The starting design was a 93-residue helical minibinder that sat along a helix near the C-terminus of ribosome-binding factor A from Gemmatimonadota. All structures and effects on binding here were computed, not measured, with each verdict resting on how a structure prediction model rated the interface.

Target sequence: MRRATRGPSRRPEQVAETIRQIVADALLRDDVRDPRVASGVTVTAVHVSGDLSHARVLVSIPGDDEQRERTIEGLGSAASFLRSRAAKVLTTRIVPMLHFERDTSPERAARIDELLSQIREETQD

Starting design: QSYIMKQLEKMIRELKKIQRQLMEILKRKKGSSKSLEKMVDRLKKQIEKVYAKEEKADDDEDYEELYEFVDKLLDDKEKELEKFLKELRKKKQ

Co-folded model of the target and the binder:
């Protein structure tokens, strides 16, 4: 007899990790066939609301701003397909609605590093 | 392993990196830029507020709020640095 001694106190985080894996796997396998979705999209974070009704899926998208906007639209169209995959794995009574957002954190970090470098150059002497 | 916690750690490290580099630039200017001094002072206070929020954070909503606070703070710092750089270059013209 196995004993599960852990309560549901971290349920949103466990659901978020499951969603992250399902979405990342679908992107890796090219199972999202919408032509607006660029290749090389990666999932950087998933945030699930406390009531488990919504999941924000943050993605890093290569390319220019137009390709990035199109990719968000394409992922939005694929949301119900990806949610259905999550529903097959999740044991929760509620499966979150998926909302895709562009993660600009790596771009911002690179921009900040560049700005600091340029400020150092402008203040030398 | 929580993605929020990992992302938050990276973002806090980024804030501290900005602080260190601005402090180094300020030391080399020998007090010649009041704008830079104000930026460094404000960033110090903002980082203290981040740590105070982190110490009080207990549940998922607290960590989501902290994530959004730090994310917004980094956006604001990017804009402040852009503005400061433009002012430096305009002075040379």
């Amino acid at each position: 007899m196995r004993r599960a001694t852990r309560g549901p106190s971290r349920r949103p985080e466990q659901v978020a990790e499951t969603i992250r894996q399902i979405v990342a796997d679908a992107l890796l396998r090219d199972d999202v066939r919408d032509p607006r979705v660029a290749s090389g999209v990666t999932v950087t974070a998933v945030h699930v609301s406390g009531d488990l009704s919504h999941a924000r899926v943050l993605v890093s998208i290569p390319g220019d701003d137009e390709q990035r906007e199109r990719t968000i639209e394409g992922l939005g169209s694929a949301a119900s397909f990806l949610r259905s995959r999550a529903a097959k794995v999740l044991t929760t009574r509620i499966v979150p609605m998926l909302h895709f957002e562009r993660d600009t954190s790596p771009e911002r970090a690179a921009r900040i590093d560049e700005l600091l470098s340029q400020i150092r150059e402008e203040t030398q002497d | 392993q929580s993605y929020i916690m990992k992302q938050l750690e990276k973002m806090i490290r980024e804030l501290k990196k900005i602080q260190r580099q601005l402090m180094e630039i300020l030391k080399r200017k020998k007090g010649s830029s009041k704008s830079l001094e104000k930026m460094v002072d404000r960033l110090k206070k903002q980082i203290e507020k981040v740590y105070a929020k982190e110490e009080k954070a207990d549940d998922d909503e607290d960590y989501e709020e902290l994530y959004e606070f730090v994310d917004k703070l980094l956006d604001d710092k990017e804009k402040e640095l852009e503005k400061f750089l433009k002012e430096l270059r305009k002075k040379k013209q």

Binder helices 1 and 3 formed the interface. Their I18, L22, I25, L81, F84, L85 and L88 covered a hydrophobic stripe built around target I112, L115, L116 and I119. Salt bridges lined its edges, joining K17 to target D113, D71 and D75 to target R108, E82 to target R111, and R89 and K92 to target E122.

## Variant 1

With K27->A in helix 1 and D60->Y and E65->A in helix 3, predicted affinity rose sharply. D60 had made no stable contact, whereas the tyrosine lay against target P12 and E13 and hydrogen-bonded to the backbone of target V48. Binder S2 and Y3 also gained hydrogen bonds, to target E13 and the T44 backbone respectively. Neither alanine engaged the target, so the tyrosine's reach into a new patch was the likeliest cause, although it was not tested alone. All three edits were carried forward.

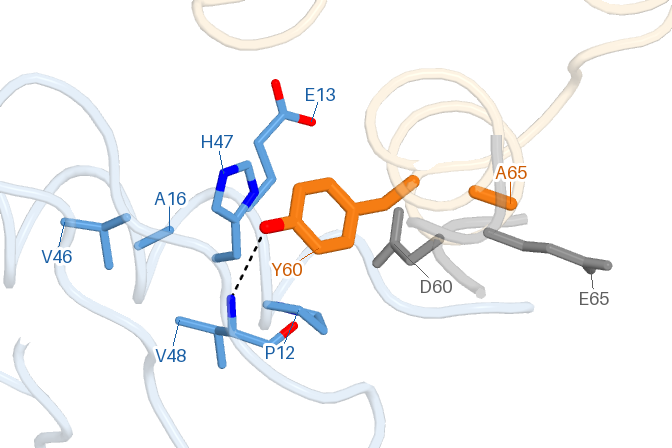
D60->Y and E65->A near target P12, E13 and V48, with old side chains gray, new ones orange and target residues blue. These views use one predicted model apiece and draw its polar contacts as dashes; the discussion ignores those that don't recur across predictions.

## Variant 2

Y60->L was predicted to be harmful. Leucine still met target P12 but lost target E13 and had no hydroxyl for the V48 backbone. Hydrophobicity alone seemed insufficient here, and tyrosine stayed.

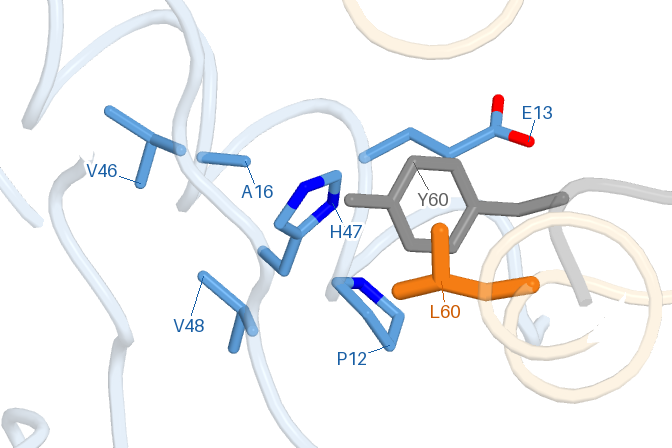
Y60->L beside target P12, E13 and V48.

## Variant 3

Together, E14->S, E64->A and E68->S underperformed the best design so far in silico. The shorter side chains gave up packing against target A109, a hydrogen bond to target H47 and a salt bridge to target R56, respectively. Any of these losses could have mattered.

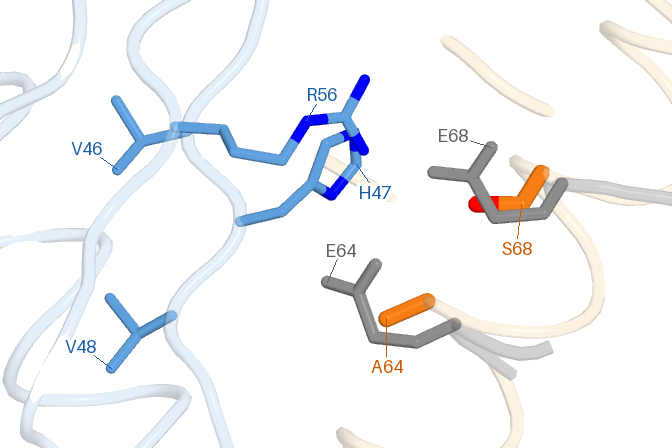
E64->A and E68->S near target H47 and R56.

## Variant 4

L22->H, L81->A and E82->G were predicted to destabilize the complex severely. The binder could no longer be placed reliably, leaving the new contacts unknown. Both leucines had covered the hydrophobic stripe, and E82 had paired with target R111. Stripping that core probably hurt, and glycine may also have weakened helix 3.

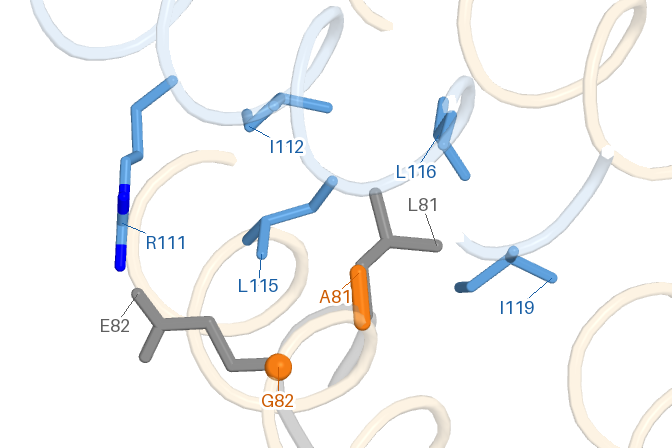
L81->A and E82->G with target R111, I112, L115, L116 and I119.

## Variant 5

L74->Q in helix 3 was predicted to be harmless. Glutamine rested against target R108 as leucine had and added a hydrogen bond, with no evident benefit. The edit was not kept.

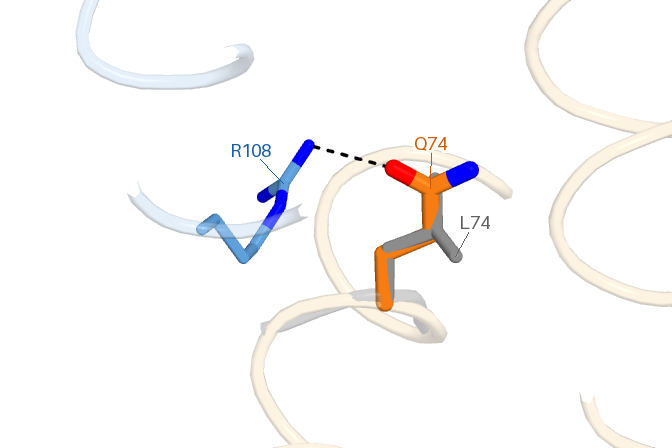
L74->Q beside target R108.

## Variant 6

E68->D left predicted affinity about level and was not adopted. The shorter acid hardly reached target R56, suggesting that the original salt bridge was dispensable in this setting.

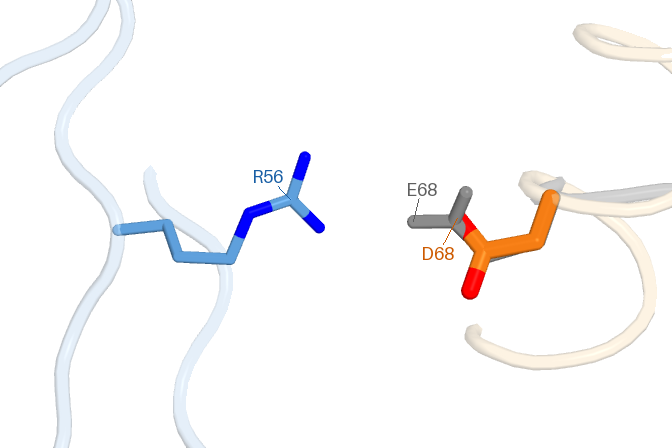
E68->D beside target R56.

## Variant 7

E24->Q and E64->D roughly matched the best design so far in silico, without replacing it. The neutral glutamine in helix 1 lost the salt bridge to target R120, while aspartate preserved both packing and hydrogen bonding with target H47.

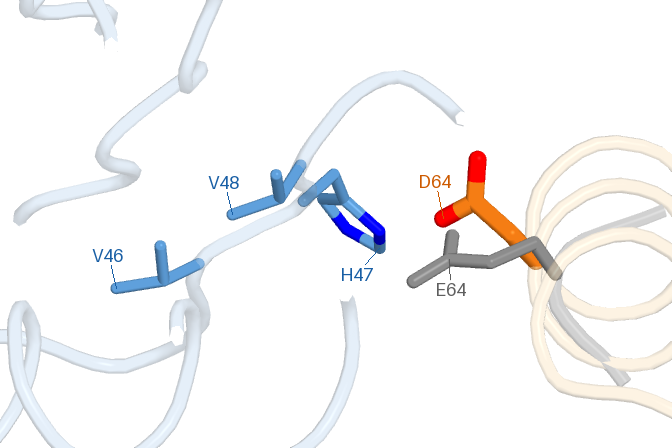
E64->D near target V46, H47 and V48.

## Variant 8

Predicted affinity fell with Y67->T, E78->Y and E82->V, all in helix 3. Threonine only grazed target H47, where the ring of Y67 had rested. Valine kept contact with target L115 but could not pair with R111, and the new tyrosine traded target R108 for L115. The lost ring and lost charge pair were both plausible causes.

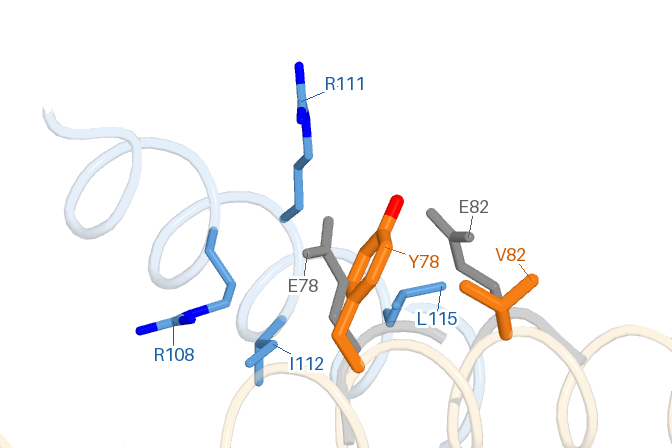
E78->Y and E82->V with target R108, R111, I112 and L115.

## Variant 9

R28->Y and L88->Q were expected to have little effect on affinity and were set aside. Tyrosine removed a positive charge near target R120 and touched target Q124. Glutamine exchanged leucine's packing at the end of the stripe for a hydrogen bond to target T123. A gain and a loss may have cancelled.

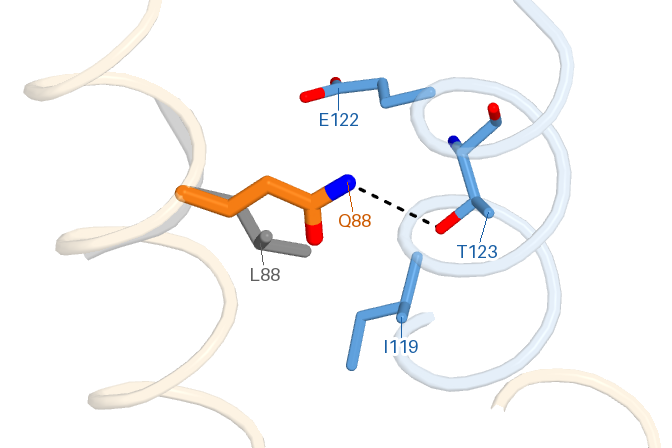
L88->Q near target I119, E122 and T123.

## Variant 10

D75->K, R89->V and K92->H were predicted to be harmless, and none was retained. Their salt bridges to target R108 and E122 disappeared, although valine and histidine both still touched E122. Such peripheral charge pairs may add little because water competes for them.

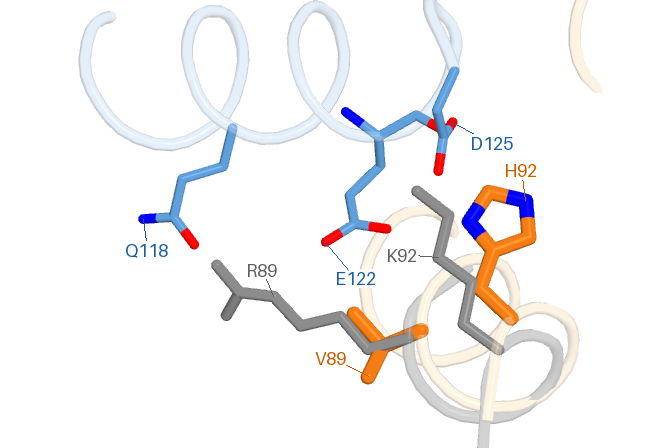
K92->H and R89->V near target Q118, E122 and D125.

## Variant 11

Predicted affinity held steady with E68->W, D75->S and R89->S, so the best design so far stood. Tryptophan replaced a salt bridge with packing against target H47 and R56. S75 hydrogen-bonded to target R108, while S89 fell almost out of reach of target E122. Again, these charges appeared replaceable.

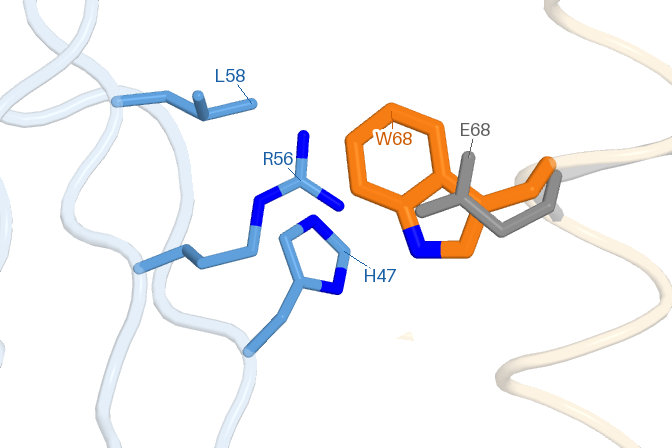
E68->W beside target H47, R56 and L58.

## Variant 12

Y3->R, at the start of helix 1, was expected to enhance affinity and was carried forward. Tyrosine had lain against target R20, T44 and A45, with a hydrogen bond to the T44 backbone. Arginine kept only the R20 contact but formed a salt bridge with target E17. That pairing apparently outweighed both the lost contacts and the like charge of R20.

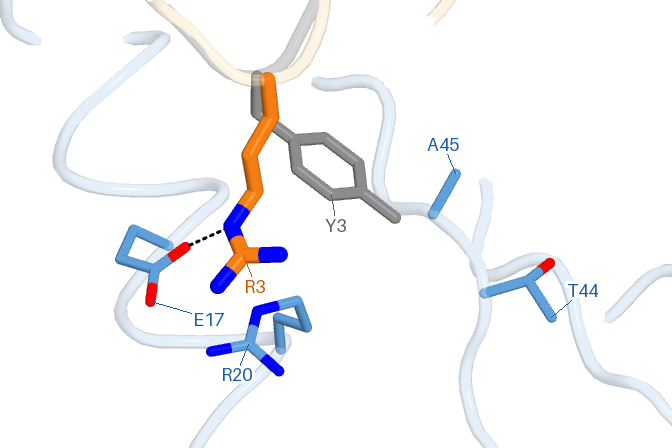
Y3->R with target E17, R20, T44 and A45.

## Variant 13

The combination of D58->E, Y60->W and E64->A underperformed in silico. Binder position 58, in a loop, stayed clear of the target, and tryptophan still covered target P12 and E13. Alanine lost target H47, as it had in variant 3. That made it a suspect, though the bulkier ring at 60 could also have contributed.

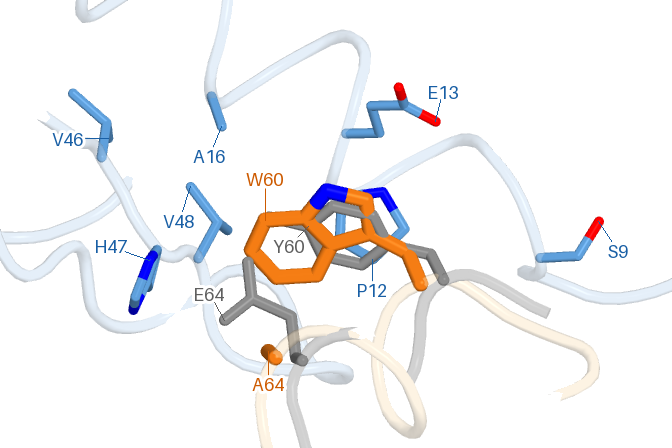
Y60->W and E64->A near target P12, E13, H47 and V48.

## Variant 14

Q7->M, D58->G and F84->L were predicted to leave the complex about as stable, and were dropped. Methionine settled against target A45, which glutamine had only brushed, and the loop glycine made no lasting contact. Leucine took over the packing against target I119, so binder position 84 did not seem to need a ring.

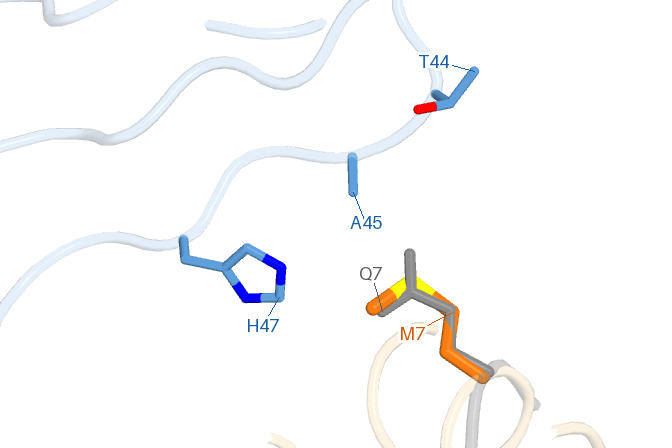
Q7->M beside target T44, A45 and H47.

## Variant 15

E61->V, E78->W and L85->I made no clear difference to predicted affinity and were not kept. Valine drew away from target G50, while tryptophan added contact with target R108 and isoleucine with target E122. The extra packing along the target helix brought no net gain.

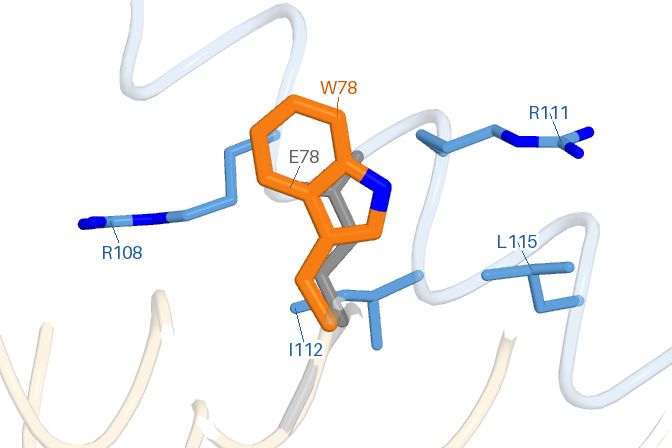
E78->W with target R108, R111, I112 and L115.

## Variant 16

Y60->S and L74->Y were expected to reduce affinity greatly. Serine scarcely reached target P12 and E13, which the ring had covered. Y74 kept target R108 and added I112, while binder E14 lost target A109. Given variant 2, removing Y60 was the more likely cause, though crowding at 74 could not be excluded.

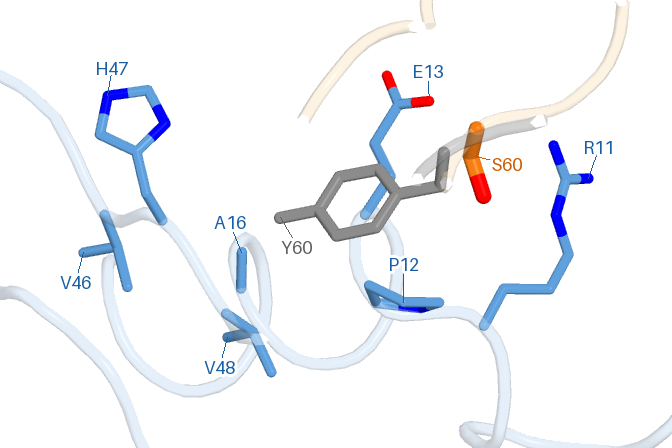
Y60->S near target R11, P12, E13 and V48.

## Variant 17

E64->V and E68->D were predicted to stabilize the complex, and both were carried forward. Valine lay against target H47 without the former hydrogen bond, and aspartate this time held the salt bridge to target R56. Binder Q7 and E61 gained hydrogen bonds to the target backbone at T44 and G50, and Y67 reached target L58. Since E68->D alone had been neutral earlier, valine may have let the binder fit the target's strands more snugly, keeping packing that alanine could not.

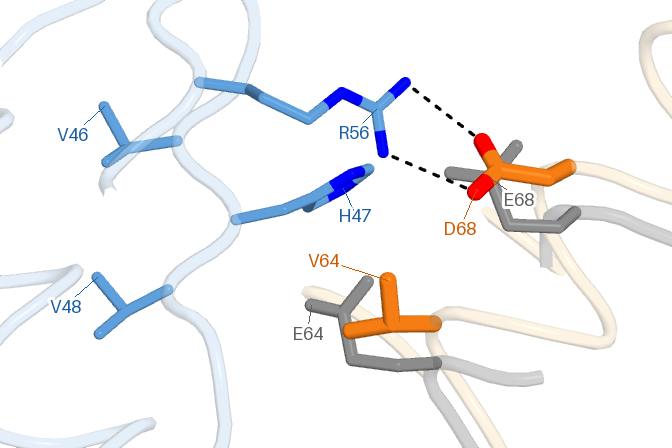
E64->V and E68->D beside target H47 and R56.

## Variant 18

Predicted affinity fell steeply with Y51->K, Y60->I and Y67->A. Position 51, in helix 2, lay off the interface. Isoleucine retained only target E13, losing P12 and V48, and alanine gave up target H47 and L58. Binder V64 also parted from H47, suggesting that the whole patch loosened without the two interface rings.

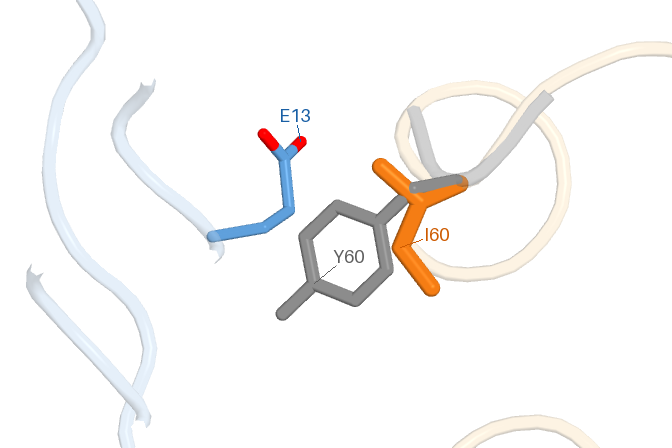
Y60->I beside target E13, with the old binder overlaid on the new pose.

## Variant 19

R3->Q, R28->E and Y67->L were predicted to be harmful. Glutamine lost the salt bridge to target E17, and leucine lost target L58 and only skimmed H47. E28 turned a like-charge encounter with target R120 into a salt bridge, but this evidently did not compensate.

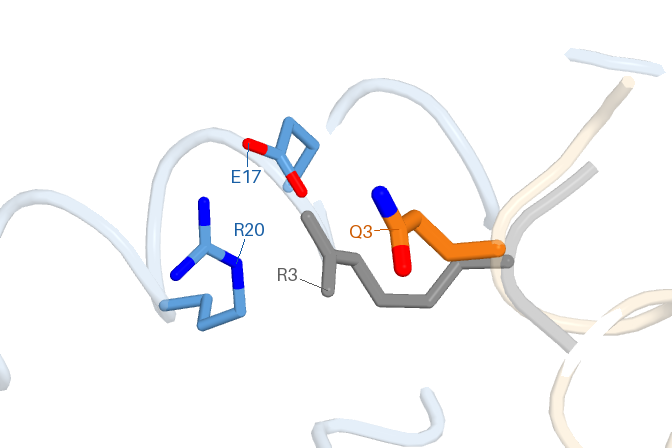
R3->Q near target E17 and R20.

## The final design

The best design overall was variant 17, which carried Y3->R, K27->A, D60->Y, E64->V, E65->A and E68->D. It far outperformed the starting design in silico, and its interface was predicted with confidence.

Final sequence: QSRIMKQLEKMIRELKKIQRQLMEILARKKGSSKSLEKMVDRLKKQIEKVYAKEEKADDYEDYVALYDFVDKLLDDKEKELEKFLKELRKKKQ

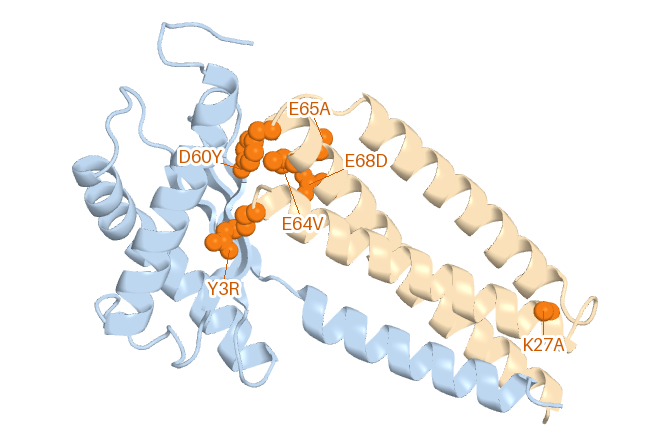
The final complex, with the target pale blue, the binder pale orange and side chains that differ from the start as orange spheres.

## What this target wants

The predictions favored a binder that covered two patches. The first was the stripe of target I112, L115, L116 and I119, met by sizeable hydrophobic side chains at binder positions 18, 22, 25, 81, 84 and 85. Its rim was forgiving: binder positions 24, 74, 75, 89 and 92 accepted substitutions with little predicted change.

The second patch spanned target P12, E13, E17 and the strands around H47, and the predicted gains came with new contacts there. Tyrosine was favored at binder position 60, offering a ring to target P12 and E13 and a hydroxyl to the V48 backbone. Arginine at 3 suited target E17, and valine at 64 with aspartate at 68 suited target H47 and R56. Tyrosine at 67 also looked worth keeping, although it was only ever replaced alongside other edits.

The predictions argued against swapping Y60 for an aliphatic or small side chain. On the evidence of combined edits, they also disfavored shrinking Y67, cutting position 64 back to alanine, and putting small or polar residues into the binder's hydrophobic face around L22 and L81.